# Antibody variants against a glutamine amidotransferase-related protein

The target is a glutamine amidotransferase-related protein from Caballeronia.

Target sequence: MPGGADMTRVAGQIEAARFGWLASIPVVGLCLGMQSMATAIARLALKSEEIGIKEAKPDARVASFEPIHVGKDGVLLHRSGLRPISLVPGSRIAAMLGAQASILCNHRYRLSPALEAPLATLGVTVSAHDETGSIADAIEADKHPFFAGMQGHPELSSRDGAPHPLLIAFLDAAAHRS

Starting antibody Fv, numbered sequentially along each chain: VH: QVQLVQSGAEVKKPGSSVKVSCKASGGSFSNSPVSWVRQAPGQGLEWMGWILPIFGHPNYAQKFQGRVIITADESSNTAYMELNSLKSEDTAVYYCAKEEEIYDESVGYYYYTVLNIWGQGTMVTVSS VL: DIVLTQTPLSLPVSLGDQASISCRSSQSLQKGNNVYSLHWYLQKPGQSPKLLIYKASNRASGVPDRFSGSGSGTDFTLKISRVEAEDLGVYFCSQNYNPLPVTFGAGTKLELK

Here is the predicted structure of the unmutated complex.
């Protein structure tokens, strides 16, 4: 799953994530890609095509991703820059990144908290949060060859000469598939 | 803030059913879950299940699977819990509760949801 | 299901005492660095439960600062620095780690000696 901010491609990304989930094909999602993965799983768990990413489809009946915070003046909180994340101990993402990790953020929307339980019914869990625990920064599956995504953009943070461990893990899973 | 008002107390015979209502006002109903929690006299709290009203999609605690039916009506902002095949052990106060995001102005983020809005409770007595 | 064990089940106090209530989980409730899915409620006689502490250590709105929560992993503590009459009732810990099912401790009754 490619990362990016192109809202016109979100429907295709959601369907690609659904296909990869159902076919047991490795999937990785970054930023909007993670949001598309979570939306695909929520649609499967709740058997509803009406779930959508509000930023990309403002008329979605049910938001899979909602504003992080709406200020009193109606301005959306913009979470931007390099941000530390809190990793769930024992998770796949914690094994890849260690106890301390950061992501490069550029987003105004977060996974709707009401959707965590539906995702969990299919074995997809939130495995990283922001420092307050209010924003889901990663999702992963425990019963799939590789299904993992992050809210922040890891290839920007890999400029120190080493590939980001999430991308390495994805490529390894993809190589073993065939 | 959301308020939850439940239907009145009921006295039931063993083997019958009860349906308790929970009407929400003053806030969002459809986009956050409604949980049902019961408390037998002098006992602790026991989570029975929940529903996300916009989908009408319940999740039940294993103990109640097959006996409880949780539904929601978006048009009336009302959730329902029906418990079938009642036994004397089902004598309890039944609460509805909503998960609502806790906002902390000092941090500027919404926190994860937690059961912080509770109905007044409905006493259901099951006796011969 | 995650089991929460509260101790003590009954805690007799005099007004002005410190009080301490323990909640132990059958598995870690840690969702991240300093993020725990453990919450505390107070139920006064004849009333619905009310949220006191969420995510182990955060006071809910309107909760006096004499209440504090602490702990990590599997072991959590609620403390009341100076018990007042309005603090009497039954205290429950609760978890929503998976996030379902939600489970509760058996309760600790805070009562006058």
């Amino acid at each position: 799953m490619p990362g990016g901010a192109d809202m016109t491609r979100v429907a295709g990304q959601i369907e690609a994530a659904r296909f990869g989930w159902l076919a047991s094909i490795p999937v990785v999602g970054l930023c909007l890609g993670m949001q598309s993965m979570a939306t695909a799983i929520a649609r499967l768990a709740l058997k509803s095509e009406e779930i959508g990413i509000k930023e990309a489809k403002p008329d979605a009946r049910v938001a899979s991703f909602e504003p992080i915070h709406v200020g009193k003046d109606g301005v959306l909180l913009h979470r931007s820059g390099l941000r530390p994340i809190s990793l769930v101990p024992g998770s796949r993402i914690a094994a890849m990144l260690g106890a301390q990790a950061s992501i490069l953020c550029n987003h105004r929307y977060r996974l709707s908290p009401a959707l965590e339980a539906p995702l969990a019914t299919l074995g997809v869990t939130v495995s990283a949060h922001d420092e307050t625990g209010s924003i889901a920064d990663a999702i992963e599956a425990d019963k799939h060859p590789f299904f993992a995504g992050m809210q922040g953009h890891p290839e920007l943070s890999s400029r120190d000469g080493a590939p980001h461990p999430l991308l390495i893990a994805f490529l390894d899973a993809a190589a073993h598939r065939s | 803030q959301v308020q939850l008002v439940q239907s009145g107390a009921e006295v039931k015979k063993p083997g019958s059913s009860v349906k308790v209502s929970c009407k929400a006002s003053g806030g969002s109903f459809s986009n956050s879950p409604v949980s049902w929690v019961r408390q037998a006299p002098g006992q602790g709290l026991e989570w029975m299940g929940w529903i996300l009203p916009i989908f009408g999609h319940p999740n039940y605690a294993q103990k109640f699977q097959g006996r409880v039916i949780i539904t929601a009506d978006e048009s009336s902002n009302t959730a329902y819990m029906e418990l079938n095949s009642l036994k004397s052990e089902d004598t309890a106060v039944y609460y509805c509760a909503k998960e609502e995001e806790i906002y902390d102005e000092s941090v500027g983020y919404y926190y994860y949801t937690v059961l912080n809005i509770w109905g007044q409770g409905t006493m259901v007595t099951v006796s011969s | 299901d995650i089991v929460l064990t509260q101790t003590p089940l009954s805690l007799p106090v005099s007004l002005g005492d410190q009080a301490s209530i323990s909640c132990r989980s059958s598995q870690s409730l840690q969702k991240g660095n300093n993020v725990y899915s453990l919450h505390w409620y107070l139920q006064k006689p004849g009333q619905s439960p009310k949220l006191l502490i969420y995510k182990a250590s955060n006071r809910a709105s309107g909760v006096p600062d004499r209440f504090s929560g602490s702990g990590s992993g599997t072991d959590f503590t609620l403390k009341i620095s100076r018990v007042e009459a309005e603090d009497l009732g039954v205290y429950f810990c609760s978890q929503n780690y998976n996030p379902l099912p939600v489970t509760f401790g058996a309760g600790t009754k805070l009562e006058l000696k």

All structures here are modeled, and every effect on binding is a prediction, not a measurement.

## CDR-H2 and CDR-L1

Does replacing heavy-chain His57 with Phe gain or lose predicted affinity relative to the starting design?

Result: It gains predicted affinity, and this variant becomes the working design. Both rings, in CDR-H2, rest against the target's Leu46. The partner is unchanged, so the likely benefit is that nonpolar Phe suits a leucine better than polar His does.

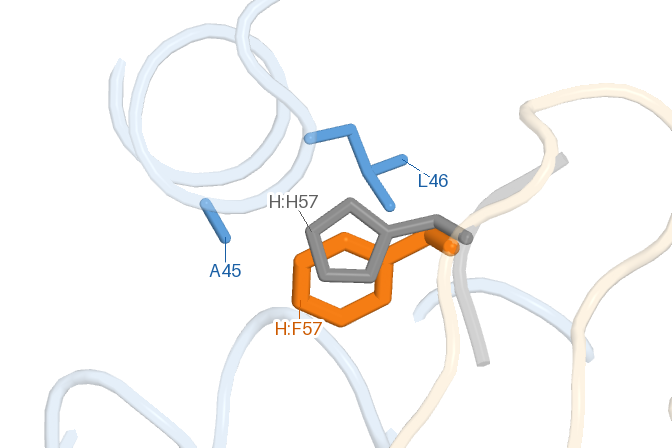
Heavy-chain His57 to Phe beside the target's Ala45 and Leu46, with the old side chain gray, the new one orange and target residues blue. Here and below, any dashes link polar atoms that lie close in one sampled model; the description keeps to bonds found in a majority of the models.

Only variants expected to improve binding are kept. Does light-chain Lys31 to Arg qualify?

Result: It doesn't; predicted binding falls sharply. In CDR-L1, Lys31 forms a salt bridge with the target's Glu116, lies against His129 and makes a backbone hydrogen bond to it. With Arg, the antibody has no reliable modeled placement. The charge is conserved, so the broader guanidinium group may be the problem.

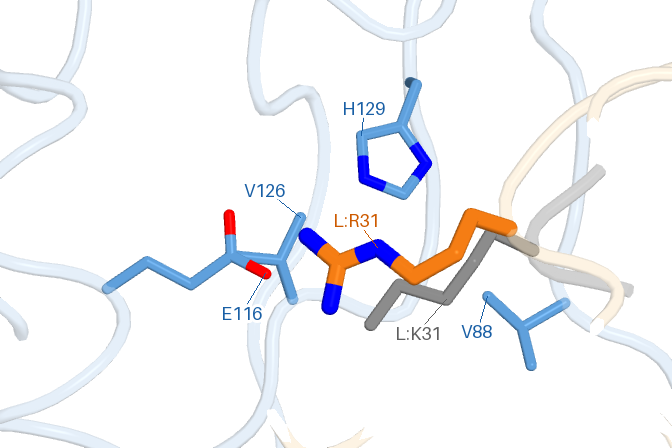
Light-chain Lys31 to Arg, laid onto the earlier design's pose, near the target's Glu116 and His129.

## CDR-H3

Is the heavy-chain Asp104 to Gly variant predicted to be a stronger binder?

Result: No, it is predicted to be weaker, and Asp stays. Neither residue holds a steady contact with the target. Elsewhere, heavy-chain Leu52 gains the target's Ala114, while heavy-chain Tyr109 loses the target's His69. Glycine may loosen the loop, an indirect cost.

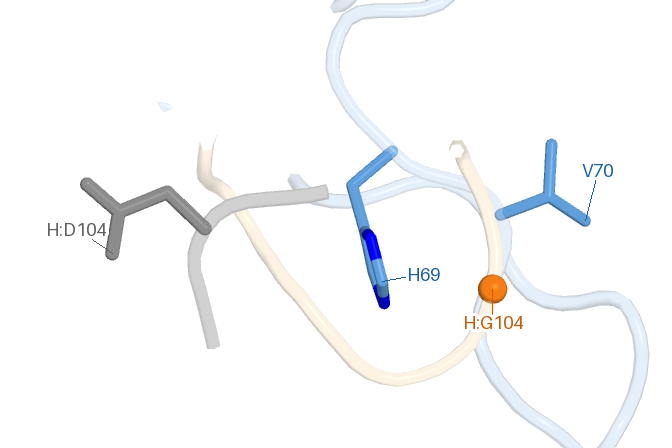
Heavy-chain Asp104 to Gly, with the old binder laid onto the new pose, near the target's His69 and Val70.

How is predicted binding affected by heavy-chain Tyr110 to Asn?

Result: Positively, and Asn joins the working design. Tyr110 lies against the target's Ile68, Asp130, Ser134 and Ile135, whereas Asn has no lasting contact. Heavy-chain Tyr109 also loses the target's His69. These losses do not explain the improvement; perhaps the smaller residue lets the loop settle more comfortably.

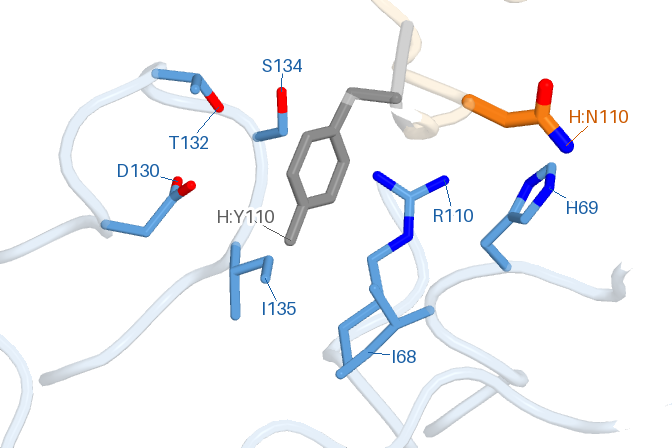
Heavy-chain Tyr110 to Asn among the target's Ile68, Asp130, Ser134 and Ile135.

Gain, loss or no change in predicted binding from heavy-chain Tyr112 to Arg?

Result: A predicted gain, which is carried forward. In the working design, Tyr112 has no stable partner. Arg reaches across the target's Pro113 and forms a salt bridge with Glu116, while heavy-chain Tyr109 gains a hydrogen bond to the target's Asp130. A long, positive side chain seems well suited to passing over proline and meeting the acid beyond.

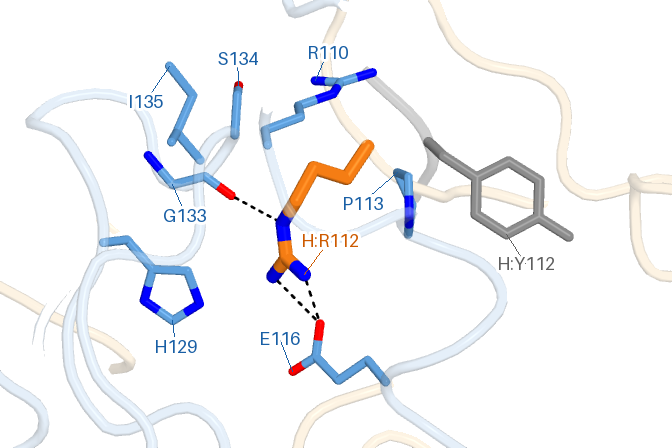
Heavy-chain Tyr112 to Arg near the target's Pro113, Glu116 and Ser134.

## Loops around the target's Val62 and Ala117

Where does the heavy-chain Asn31 to Leu variant stand against the working design in predicted binding?

Result: About level in the prediction, so Asn stays. Asn31, in CDR-H1, only grazes the target's Ala114, while Leu settles against Val62. Meanwhile, heavy-chain Leu52 loses the target's Ala114 and light-chain Pro99 loses the target's Glu116. The new nonpolar contact may simply be offset.

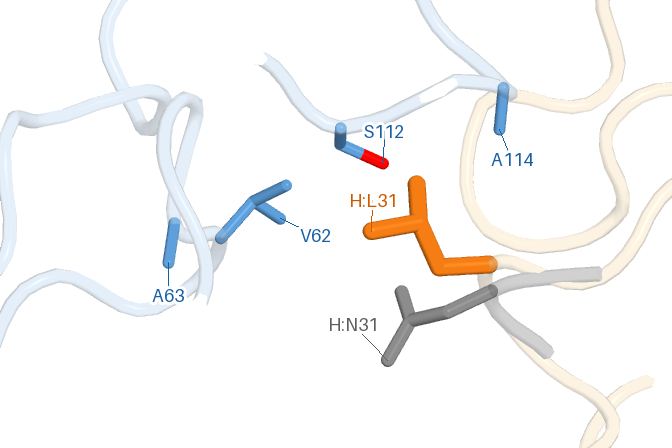
Heavy-chain Asn31 to Leu near the target's Val62 and Ala114.

Does light-chain Pro99 to Trp gain or lose predicted affinity?

Result: It loses a great deal of predicted affinity and is dropped. Pro99, in CDR-L3, sits against Glu116 and Ala117 on a target helix. The Trp variant yields no trustworthy bound arrangement. A large indole probably cannot fit where compact proline meets the helix.

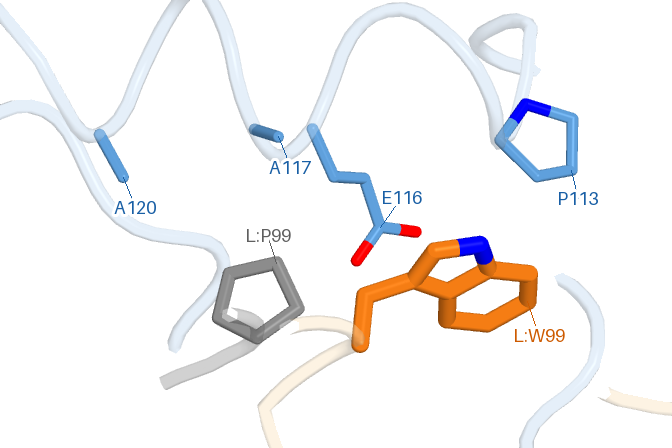
Light-chain Pro99 to Trp beside the target's Glu116, Ala117 and Ala120.

A variant combines heavy-chain Phe57 to Trp, heavy-chain Tyr111 to Thr and light-chain Val35 to Ile. Does it qualify as a predicted improvement?

Result: It qualifies; predicted binding goes up, and all three replacements are kept. Trp57 retains the target's Leu46 and extends to Pro118 and Thr121. Thr111 nestles against the target's Thr132, where Tyr only skimmed Thr132, Gly133 and Ser134. Ile35 keeps the target's Gly133 but gives up Thr132.

Elsewhere in the heavy chain, Val107 gains the target's Glu131, and Glu101 is no longer close to the target's like-charged Glu66. Trp50 loses the target's Pro118, and Asn110 loses a backbone hydrogen bond to the target's Arg110. Wider nonpolar coverage and less repulsion could both help, but no single replacement can take the credit.

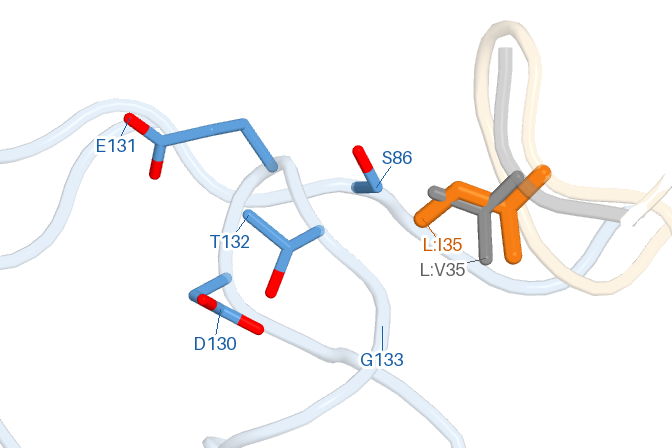
Light-chain Val35 to Ile near the target's Thr132 and Gly133.

Is the heavy-chain Asn31 to Ile variant expected to bind more strongly?

Result: No, it is expected to bind about as well, and Asn remains. Asn brushes the target's Val62 and Ala114; Ile brushes only Ala114. The salt bridge from heavy-chain Glu74 to the target's Arg61 also disappears. With Leu and Ile both neutral, this position seems to gain little from hydrophobicity.

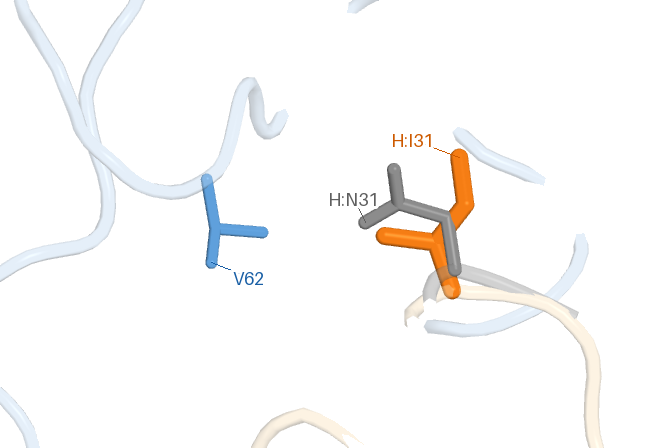
Heavy-chain Asn31 to Ile near the target's Val62.

How is predicted binding affected by combining heavy-chain Phe55 to Trp, heavy-chain Arg112 to Leu and light-chain Leu100 to Ser?

Result: Very negatively, and none is kept. Phe55 fits among the target's Leu46, Ser48, Ile51 and Val62; Trp trades Ser48 and Ile51 for Ala114 and Leu115. Leu112 gives up all of arginine's contacts: the target's Pro113 and Ser134, the Glu116 salt bridge and a backbone hydrogen bond to Ser134. Ser100 loses leucine's hold on the target's Ala117.

Heavy-chain Glu101 also comes near the target's Glu66 again. Lost charge pairing and nonpolar contact plausibly outweigh the few contacts gained elsewhere, though the blame cannot be divided among the replacements.

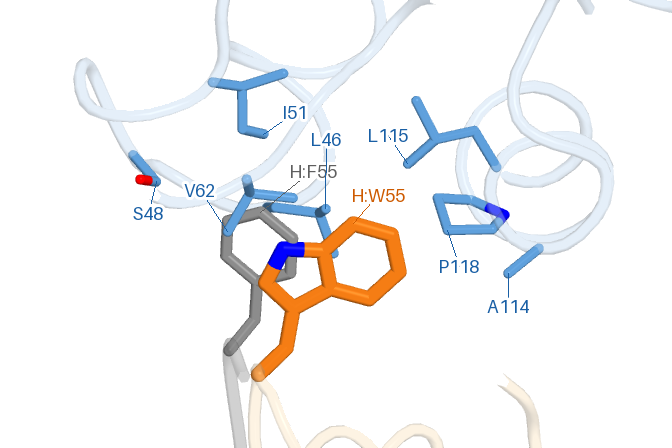
Heavy-chain Phe55 to Trp among the target's Leu46, Ser48, Ile51, Val62, Ala114 and Leu115.

Gain, loss or no change in predicted binding from heavy-chain Ile54 to Tyr, heavy-chain Arg112 to Ser and light-chain Lys55 to Thr together?

Result: A predicted loss, so the working design stands. Tyr54 keeps isoleucine's contact with the target's Val62, and adds contact with Arg61 and a hydrogen bond to its backbone. Ser112 retains none of arginine's interactions, and Thr55 loses lysine's hydrogen bond to the backbone of the target's Thr132. The Glu101 pairing of like charges returns too. Both losing combinations remove Arg112, which suggests that it matters, although neither isolates it.

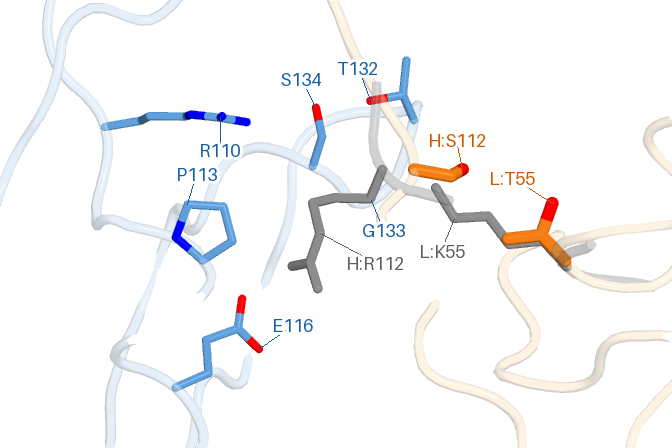
Heavy-chain Arg112 to Ser and light-chain Lys55 to Thr near the target's Pro113, Glu116, Thr132 and Ser134.

## The light-chain loops and neighboring CDR-H3

Where does light-chain Asn98 to Gln stand against the working design in predicted binding?

Result: Level in the prediction, and Asn is retained. Both amides, in CDR-L3, make only glancing contact with the target's Ala120. The extra methylene finds no new partner.

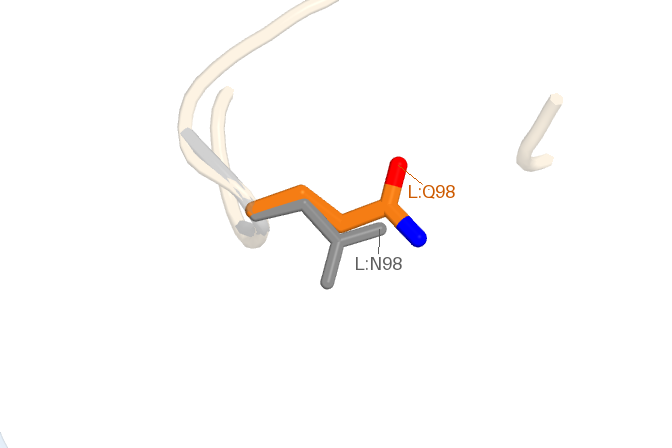
Light-chain Asn98 to Gln, with no target residue close enough to be drawn.

Does light-chain Pro99 to Val gain or lose predicted affinity?

Result: Neither, by the prediction, so Pro stays. Val rests on the target's Ala117 just as Pro does, although heavy-chain Glu74 loses its salt bridge to the target's Arg61. Set beside the Trp variant, this suggests that compact size matters more here than the proline ring itself.

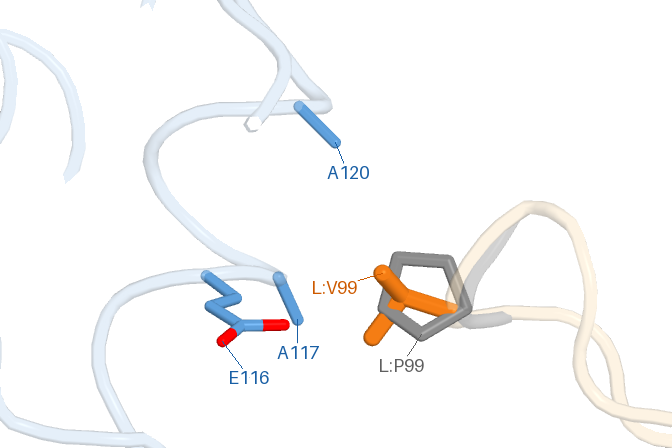
Light-chain Pro99 to Val beside the target's Glu116, Ala117 and Ala120.

Does light-chain Gly32 to Glu qualify as a predicted improvement?

Result: It doesn't; predicted binding goes down, and Gly stays. Gly32, in CDR-L1, lightly touches the target's Ser86, Leu87 and Pro89. Glu presses against Ser86, Leu87, Val88 and His129, and hydrogen-bonds to His129. Light-chain Asn33 gains hydrogen bonds to the target's backbone, while light-chain Ile35 loses the target's Gly133. The added contacts do not account for the decline; partly burying a charge or straining the loop might.

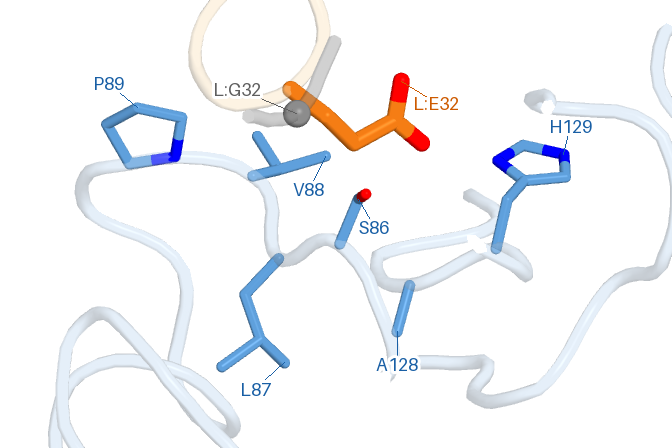
Light-chain Gly32 to Glu beside the target's Ser86, Leu87, Val88 and His129.

Is the heavy-chain Tyr103 to Phe variant predicted to be a stronger binder?

Result: No, it is predicted to bind about as well, and Tyr stays. Either CDR-H3 ring leans on the target's His69, so the hydroxyl appears dispensable in this design.

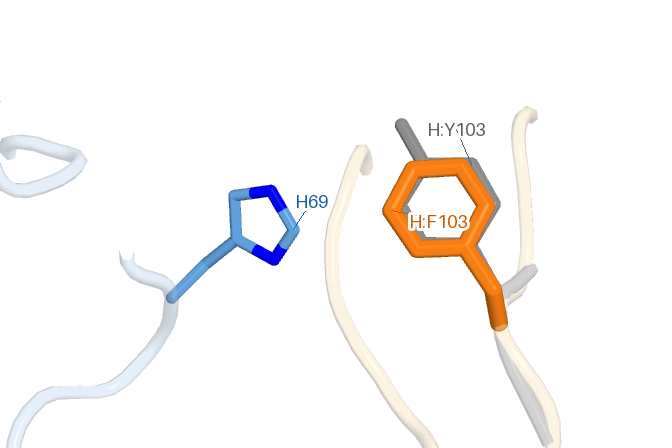
Heavy-chain Tyr103 to Phe beside the target's His69.

How is predicted binding affected by light-chain Leu100 to Tyr?

Result: Negatively, and Leu is kept. Both CDR-L3 side chains contact the target's Ala117, and the variant adds a backbone hydrogen bond between light-chain Asn33 and the target's Ser86. The contacts leave the decline unexplained, though a rigid ring may fit this helix less well than leucine.

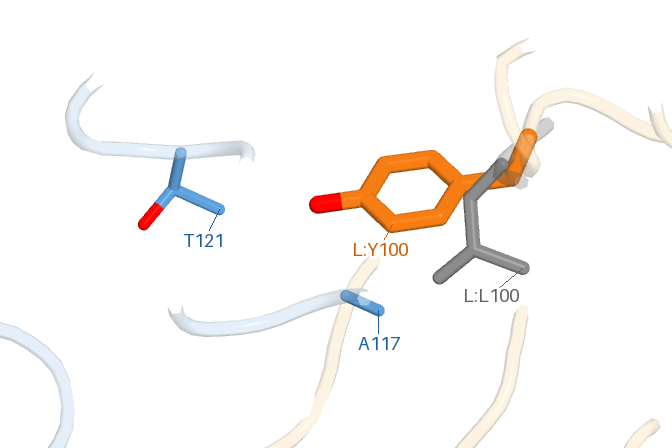
Light-chain Leu100 to Tyr near the target's Ala117 and Thr121.

## The interface as a whole

The best design carries heavy-chain His57 to Trp, Tyr110 to Asn, Tyr111 to Thr and Tyr112 to Arg, plus light-chain Val35 to Ile. It is predicted to bind far better than the starting design, with a confidently modeled interface.

Its sequence: VH: QVQLVQSGAEVKKPGSSVKVSCKASGGSFSNSPVSWVRQAPGQGLEWMGWILPIFGWPNYAQKFQGRVIITADESSNTAYMELNSLKSEDTAVYYCAKEEEIYDESVGYNTRTVLNIWGQGTMVTVSS VL: DIVLTQTPLSLPVSLGDQASISCRSSQSLQKGNNIYSLHWYLQKPGQSPKLLIYKASNRASGVPDRFSGSGSGTDFTLKISRVEAEDLGVYFCSQNYNPLPVTFGAGTKLELK

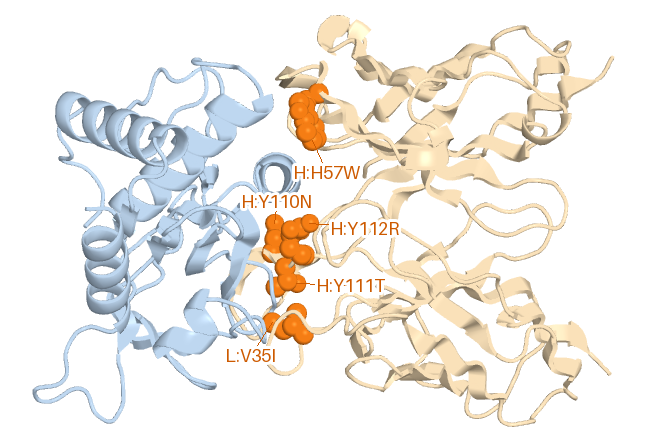
The whole final complex, with the target pale blue, the binder pale orange and side chains that differ from the start as orange spheres.

The predictions favor aromatic, largely nonpolar cover for the target's Leu46: heavy-chain Phe55 also reaches Ile51 and Val62, and Phe or Trp serves at heavy-chain position 57. Near the target's Glu116, they favor a long, positive Arg at heavy-chain position 112. Against the target's Ala117, they favor Pro or Val at light-chain position 99 and Leu at 100.

Around the target's Asp130 to Ile135, the favored design has heavy-chain Tyr109, the smaller heavy-chain Asn110 and Thr111, and light-chain Lys55 bonding to the backbone. Either Tyr or Phe at heavy-chain position 103 suits the target's His69.

The predictions argue against large rings at light-chain positions 99 and 100, Arg for light-chain Lys31, Glu for light-chain Gly32, Gly for heavy-chain Asp104, and the combinations that remove heavy-chain Arg112. Here, added contacts alone are a poor guide to predicted affinity.